The target was UPF0434 protein F4110_06220, from bacteria.

Target sequence: MTLEARLLEILACPSDKGPLLYFPDEGGLYNPRLRLLYRVEDGIPVMLLDEAVPVDDPEHERLLAKAEADGVGPTFEADRAGGPES

Starting binder sequence: QRHHRLSFRERVRMAITLLNQIVVSDSPTNRQKAEELLEELLEEALEEGEEELERLKEAVMAQLPASPESREARRILRRIVRRVRRRFRRQ

Here is the predicted structure of the unmutated complex.
Amino acid sequence: MTLEARLLEILACPSDKGPLLYFPDEGGLYNPRLRLLYRVEDGIPVMLLDEAVPVDDPEHERLLAKAEADGVGPTFEADRAGGPES
Amino acid sequence: QRHHRLSFRERVRMAITLLNQIVVSDSPTNRQKAEELLEELLEEALEEGEEELERLKEAVMAQLPASPESREARRILRRIVRRVRRRFRRQ
Repeated sequence: MTLEARLLEILACPSDKGPLLYFPDEGGLYNPRLRLLYRVEDGIPVMLLDEAVPVDDPEHERLLAKAEADGVGPTFEADRAGGPES
Repeated sequence: QRHHRLSFRERVRMAITLLNQIVVSDSPTNRQKAEELLEELLEEALEEGEEELERLKEAVMAQLPASPESREARRILRRIVRRVRRRFRRQ
């Protein structure tokens, strides 16, 4: 596995520090929580908040459906969601 | 097993991305993985010569902004460059 590919498997969003959904065929790393898309250029992710592209509702739904269809998981496991009762 | 060498511009961009991930990440595992990737990147540059490693380090340092987060990134880069140089001398 290339250095670029190994990097893409550990990336965190620079804004909320959470994991991203990687879409290699679209060259994008998506934050579904903040609806921000980061581009991958020449195999190297552009992890700059100023370069992030906001995603509207229809595109958000498309990307979530694509992630499910393609089996795209987060780049890493985020902390477990804790309920108020925890 | 090496498959691919990055160009100088690619190395600078990758190093900055890796440094930012090391500073930002809340995952100790992912921080360590990012450090290992940065070590590999710097080792590839050093294989081309000490001058190439120094040139890469200086280019990365120059592109980091003046901020507290960048101070930590610079510290990390200096530490990893030192480690890579030490390891290379033992070969």

All structures and outcomes described here were computed rather than measured, and real binding may differ.

## Trial 1: E10Q and E40D

With E10Q and E40D in the binder, predicted affinity rose. Position 10, in the first helix, still rested against target I44, and position 40, in the second, kept its salt bridge to target R6. Binder T17 and L18 drew back from target L7. Removing a negative charge near the target's acidic D42 may have helped, although the retained contacts did not explain the gain. This variant became the working design.

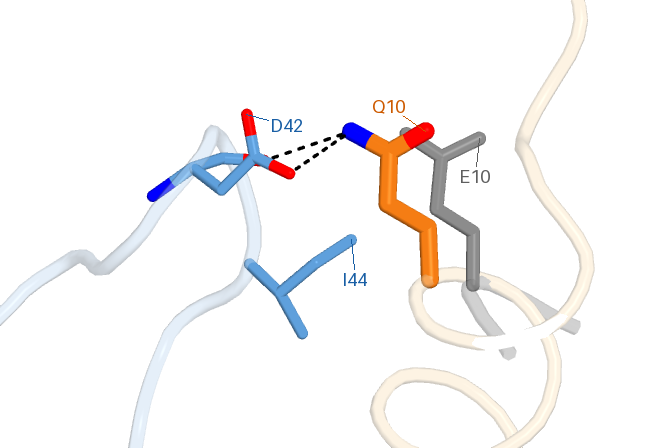
E10Q beside target D42 and I44, with the old side chain in gray, the new one in orange and target residues in blue. The close-ups each come from a single predicted structure, whose polar contacts are dashed; the description keeps to bonds found in a majority of the models.

## Trial 2: R13A and N30G

The pair R13A and N30G was disfavored by the calculation. In the first helix, R13 had formed a salt bridge with target E41, hydrogen-bonded to its backbone and lain against target I44. Alanine kept only a faint contact with I44. In the second helix, glycine gave up most of the contact between N30 and target I10. Both substitutions removed interacting atoms, so either could have been responsible.

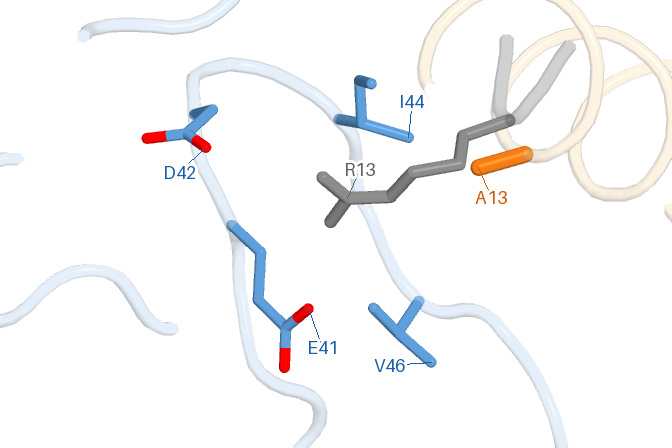
R13A with target E41, D42, I44 and V46.

## Trial 3: Q1H and M14V

Computed binding went down with Q1H and M14V. Neither residue at the binder's N-terminus held a stable contact. M14, in the first helix, had reached target L7 and I44, and the shorter, branched valine only grazed them. Binder Q10 and R13 also came away from I44, while L6 and L18 gained contacts with target L3 and L7, respectively. Methionine's length probably helped it span this hydrophobic surface.

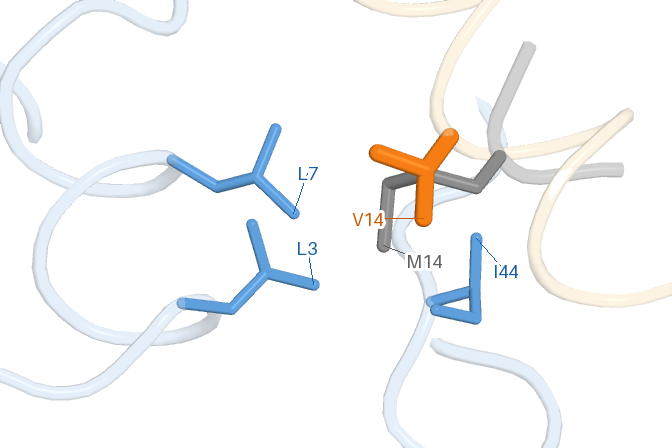
M14V among target L3, L7 and I44.

## Trial 4: L18W and N20Q

L18W and N20Q, both in the first helix, had a strongly negative predicted effect. L18 had only brushed target L7, whereas tryptophan pressed against L7 and I10. Glutamine likewise firmed up a marginal contact with target L48. Binder R13, however, lost its contact with target I44. The larger side chains may have disturbed how the helix sat, a reminder that added contact need not improve an interface.

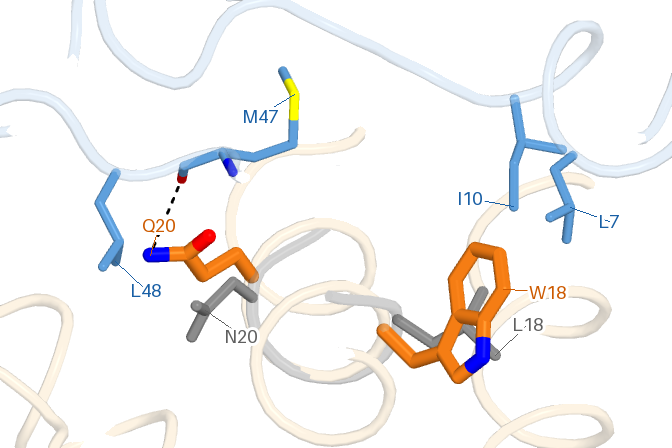
L18W and N20Q with target L7, I10, M47 and L48.

## Trial 5: T17N and L37E

Predicted affinity fell sharply with T17N and L37E. In the working design, T17 in the first helix hydrogen-bonded to the backbone of target P45, and L37 in the second lay against target R6 and L7. The variant could not be placed reliably, leaving its contacts unknown. Asparagine may have lacked the geometry for that hydrogen bond, or a carboxylate may have been costly beside the hydrophobic L7.

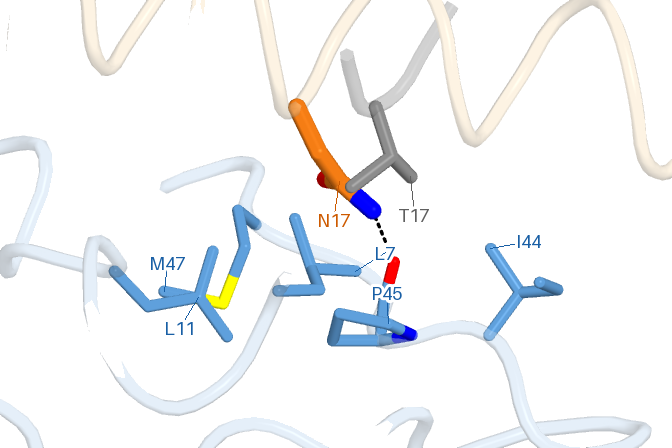
T17N with target L7, L11, I44, P45 and M47.

## Trial 6: Q1F, Q10E and K33E

The combination of Q1F, Q10E and K33E was predicted to be deleterious. Position 1 again had no lasting contact, and position 10 stayed against target I44. In the second helix, position 33 remained on target I10 but traded lysine's salt bridge to target E9 for one between glutamate and target R6. Binder M14 also reached target L3. The charge reversal thus found a partner, but extra negative charge near target E9 and D42 may have outweighed it.

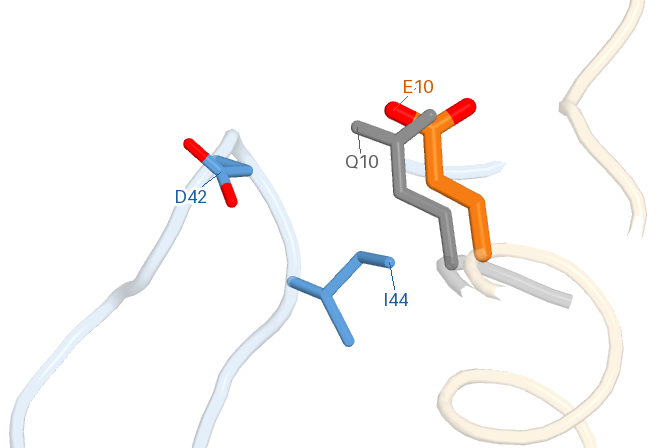
Q10E next to target D42 and I44.

## Trial 7: M14V, L18A and K33F

Computed binding dropped steeply when M14V, L18A and K33F were combined. No dependable arrangement of the complex emerged. The first two substitutions shortened side chains that faced target L7, and the third removed the charge that paired with target E9. Weakening the hydrophobic and ionic contacts of both helices at once was a plausible cause.

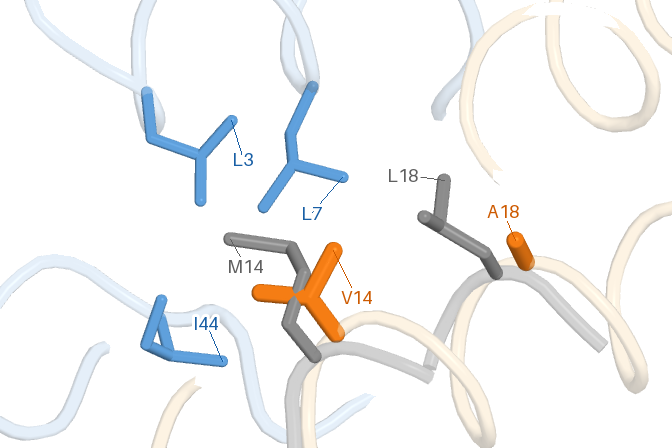
M14V and L18A with target L3, L7 and I44.

## Trial 8: Q1R, R13K and N30S

The calculation disfavored Q1R, R13K and N30S. Position 1 stayed clear of the interface, and serine at position 30 retained little contact with target I10. Lysine at position 13 still leaned on target I44 but lost both the salt bridge and the backbone hydrogen bond to target E41. Positive charge alone did not reproduce those interactions, which probably depended on the reach and broad donor group of arginine.

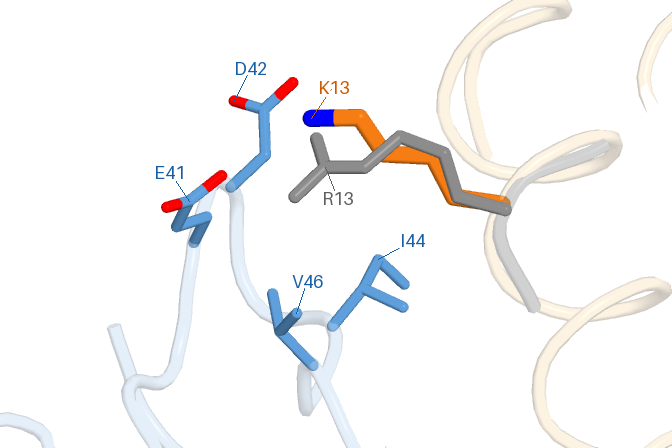
R13K with target E41, D42, I44 and V46.

## Trial 9: R13E, M14D and N30H

For R13E, M14D and N30H, the predicted effect was strongly negative. Binder E13 lost the bonds to target E41, and binder D14 brought a like charge close to target E4. The binder shifted, breaking the hydrogen bond from its T17 to target P45. Histidine at position 30 bonded to the backbone of target I10 and met target A12 and F76, and binder L18, Q21 and V24 also gained contacts. These gains apparently could not offset placing acids against an acidic surface.

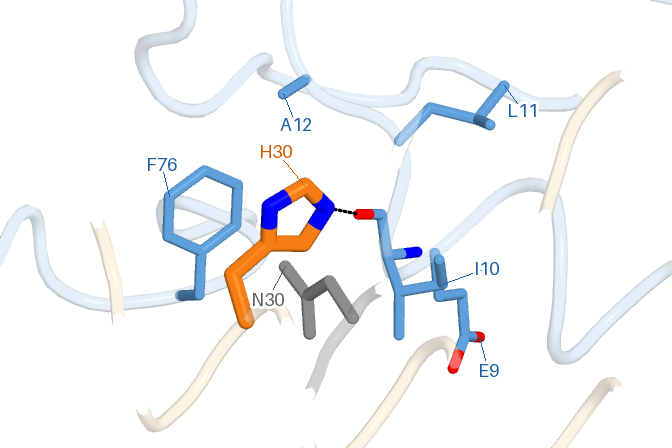
N30H with target E9, I10, L11, A12 and F76.

## Trial 10: D26I and A34V

Predicted affinity fell with D26I and A34V. In the loop between the first two helices, isoleucine lay against target K17 as aspartate had. Valine, in the second helix, made fuller contact with target I10 than alanine, and binder N30 gained a hydrogen bond to that residue's backbone. The contacts did not account for the decline, though losing a negative charge near a lysine may have contributed.

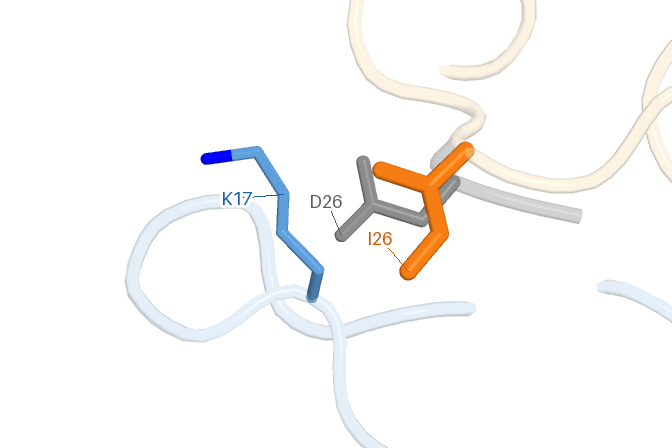
D26I beside target K17.

## Trial 11: R13I, L18A and Q21H

R13I, L18A and Q21H, all in the first helix, were heavily disfavored by the calculation. Histidine kept the contacts of Q21 with target I10 and L11 and its hydrogen bond to the A12 backbone, adding another to I10. Isoleucine, however, could not bond to target E41, and alanine only skimmed target I10. The binder moved, with its Q10 and M14 leaving target I44 and its T17 releasing target P45. New contacts with target E4 and L7 seemed a poor exchange.

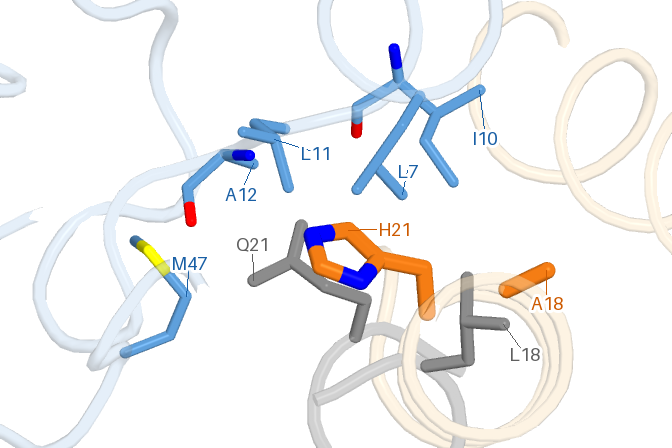
Q21H and L18A with target L7, I10, L11, A12 and M47.

## Trial 12: Q10H, V24A and N30Y

With Q10H, V24A and N30Y, computed binding went down markedly. Histidine stayed on target I44, alanine at position 24 in the first helix settled against target K17, and tyrosine extended from target I10 to F76. As in trial 9, a ring at position 30 came with a displaced binder and loss of the hydrogen bond between binder T17 and target P45. That displacement may have cost more than the new contacts supplied.

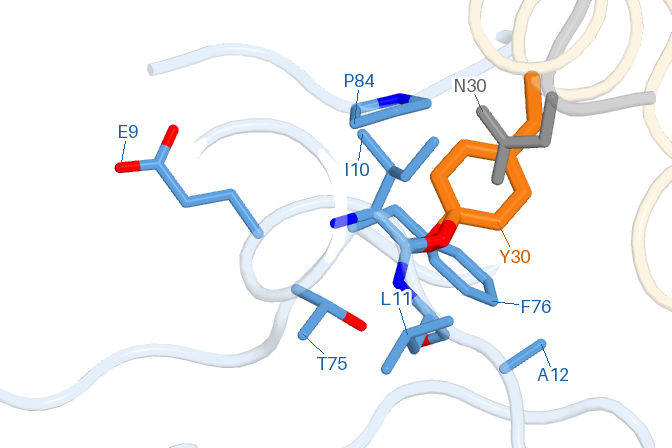
N30Y with target E9, I10, L11, A12, T75, F76 and P84.

## Trial 13: L6V, A34W and L37Y

L6V, A34W and L37Y were predicted to be highly deleterious. The variant's position on the target was too uncertain to assign contacts. Binder L6, in the N-terminal loop, had had no stable partner, whereas A34 and L37 had faced the target helix carrying R6, L7 and I10. Bulky aromatic rings there probably left too little room for the helices to meet.

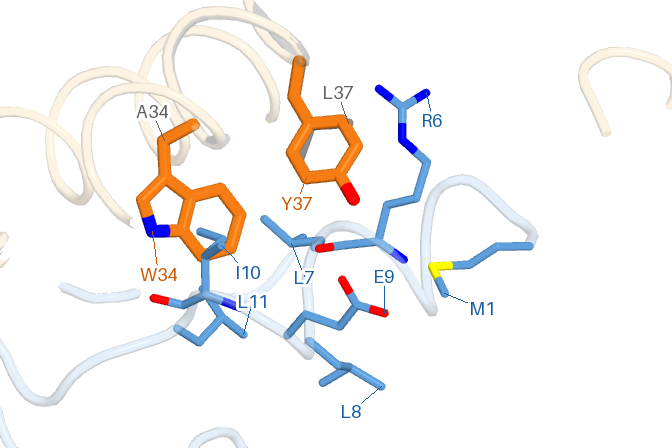
L37Y and A34W, with the variant superimposed on the working design's pose, beside target M1, R6, L7, L8, E9, I10 and L11.

## Trial 14: Q21F, D26I and N30M

A large fall in predicted affinity followed Q21F, D26I and N30M. Phenylalanine preserved the contacts with target I10 and L11 but could not replace glutamine's hydrogen bond to the A12 backbone. Isoleucine made only slight contact with target K17. Methionine reached target I10 and F76, and binder L6 and M14 gained contacts near the target's N-terminus. Covering a backbone polar group without bonding to it may have been part of the penalty.

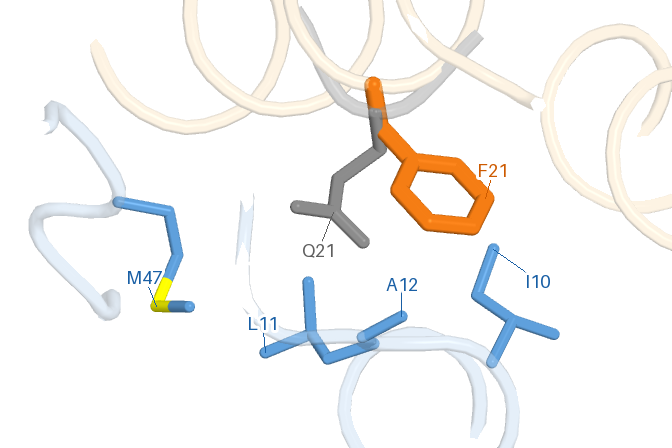
Q21F with target I10, L11, A12 and M47.

## Trial 15: L6V, T17Y and D26Y

The predicted effect of L6V, T17Y and D26Y was severely negative. No trustworthy binding mode was found. The tyrosines replaced binder residues that had hydrogen-bonded to target P45 and rested on target K17. Together with trial 5, this suggested that position 17 suited a compact hydroxyl-bearing side chain, although other substitutions accompanied it both times.

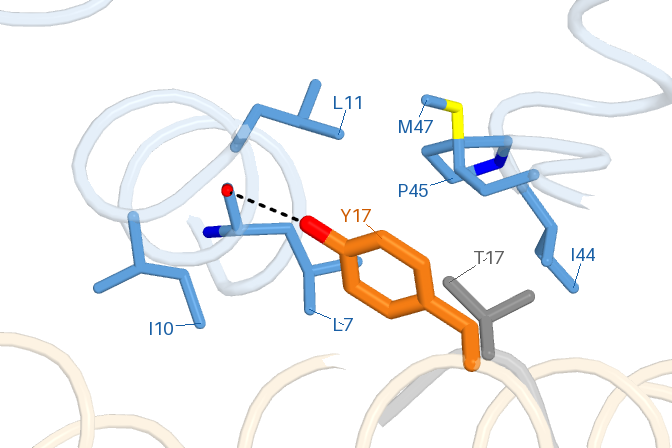
T17Y with target L7, I10, L11, I44, P45 and M47.

## Trial 16: S27R and I80A

Computed binding went up with S27R and I80A. In the loop before the second helix, S27 had made no sustained contact. Arginine reached across to lie against target F76, hydrogen-bond to the E77 backbone and form a salt bridge with D79. Position 80, in the binder's fourth helix, had no stable target contact before or after. Engaging this acidic target loop was therefore the likelier source of the gain. Both substitutions entered the working design.

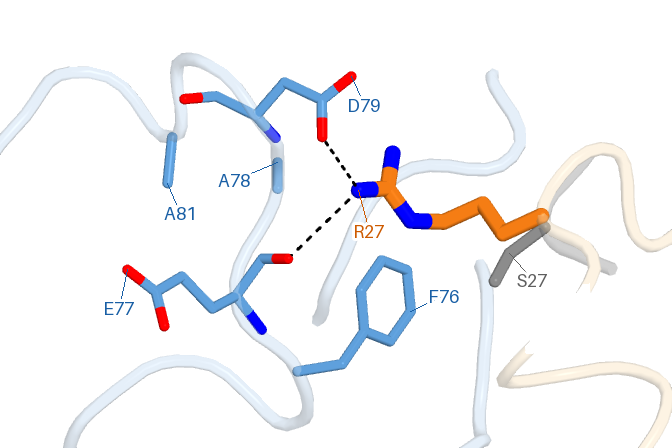
S27R with target F76, E77, A78, D79 and A81.

## Trial 17: Q10H, R13L and L18E

Q10H, R13L and L18E lowered predicted affinity. In the updated working design, Q10 hydrogen-bonded to the backbone of target D42, and R13 formed salt bridges with target E41 and D42. Histidine and leucine replaced these bonds with simple packing around target D42 and I44. Glutamate at position 18 stayed at the margin of target L7. Binder T17 gained packing against target P45, while D26 left target K17. The lost polar bonds offered the most direct explanation.

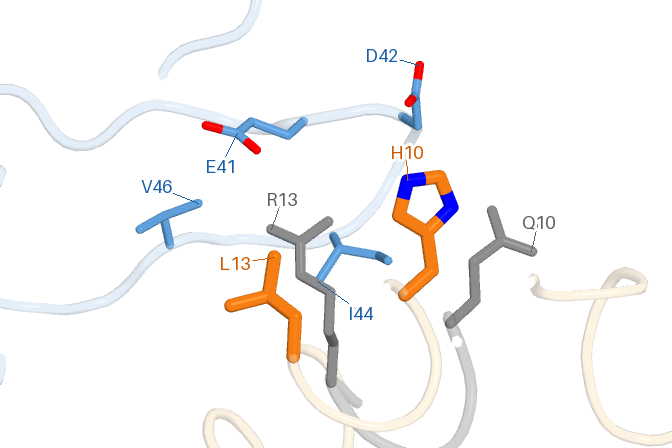
R13L and Q10H with target E41, D42, I44 and V46.

## Trial 18: V24I, N30R and D40E

The calculation favored V24I, N30R and D40E. Isoleucine exchanged valine's contact with target K17 for light contacts spread over A12, C13, P14 and K17. Arginine lay against target I10 and F76, as N30 by then did, and the restored glutamate kept the salt bridge to target R6. Binder R27 let go of target F76 and E77, and D26 left target K17. The contacts did not explain the improvement, though added positive charge may have suited the acidic surroundings. All three substitutions were carried forward.

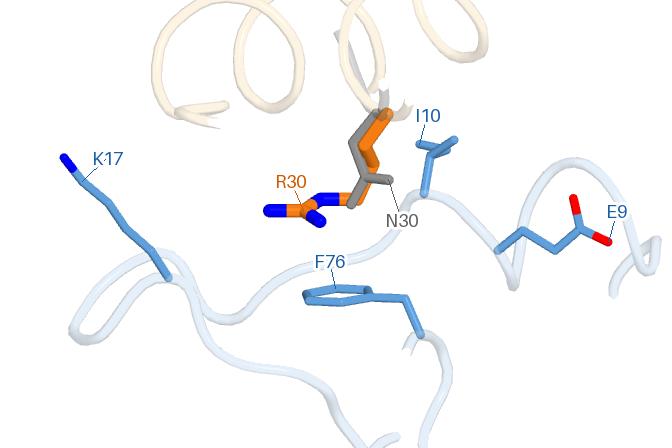
N30R with target E9, I10, K17 and F76.

## Trial 19: N20Q and K33I

N20Q and K33I were predicted to be deleterious. Glutamine made only glancing contact with target M47 and L48. Isoleucine kept the contact with target I10 and added one with R6, but gave up lysine's salt bridge to target E9. Binder L6 also met target I44. Lysine probably suited this site because its hydrocarbon stem could cover I10 while its charged tip reached E9.

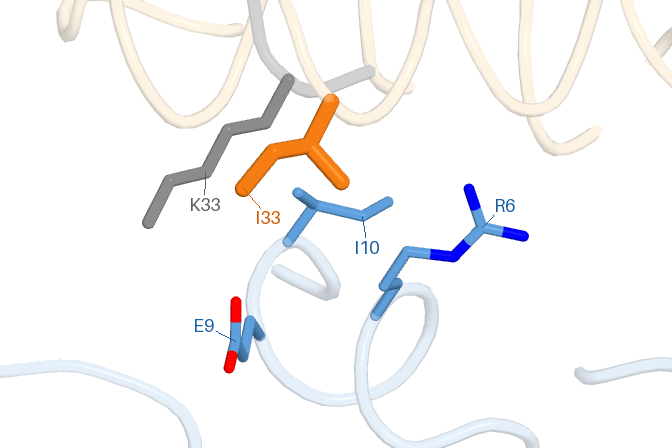
K33I with target R6, E9 and I10.

## What the predictions favor

The best design came from trial 18 and carried E10Q, V24I, S27R, N30R and I80A, with position 40 back at glutamate. Its predicted binding was far better than the starting design's, and its interface was modelled with confidence.

Final binder sequence: QRHHRLSFRQRVRMAITLLNQIVISDRPTRRQKAEELLEELLEEALEEGEEELERLKEAVMAQLPASPESREARRILRRAVRRVRRRFRRQ

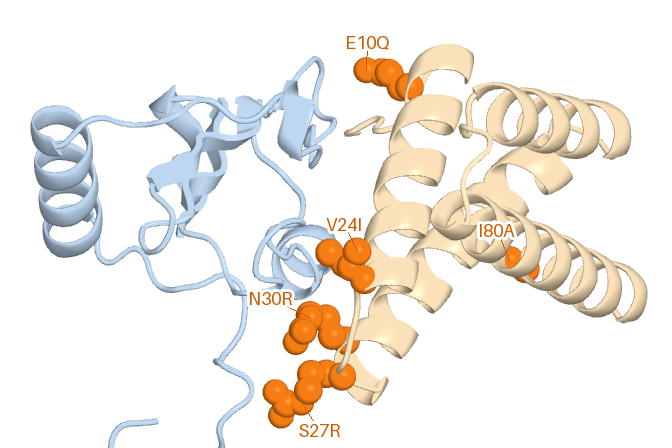
The final complex, with the target in pale blue, the binder in pale orange and side chains that differ from the start as orange spheres.

Every trial changed several residues, so individual preferences remained inferences. The predictions favored a closely fitted hydrophobic center, with binder M14 spanning target L7 and I44, L37 against target R6 and L7, and a small A34 against target I10. Polar side chains secured the target's backbone: binder Q10 bonded to D42, T17 to P45, and Q21 to A12 while also covering I10 and L11.

Around this center, the calculation favored complementary charges: arginine at binder position 13 for target E41, lysine at 33 for target E9, and either acid at 40 for target R6. Arginine was also retained at 27, against target D79, and at 30, against target I10 and F76.

The predictions argued against replacing binder R13, T17 or K33, shortening M14, and placing acids at 10, 13 or 14. Aromatic rings at 17, 18, 21, 30, 34 or 37 appeared only in strongly disfavored designs. Extra contact was generally not rewarded when it came at the expense of existing hydrogen bonds and salt bridges.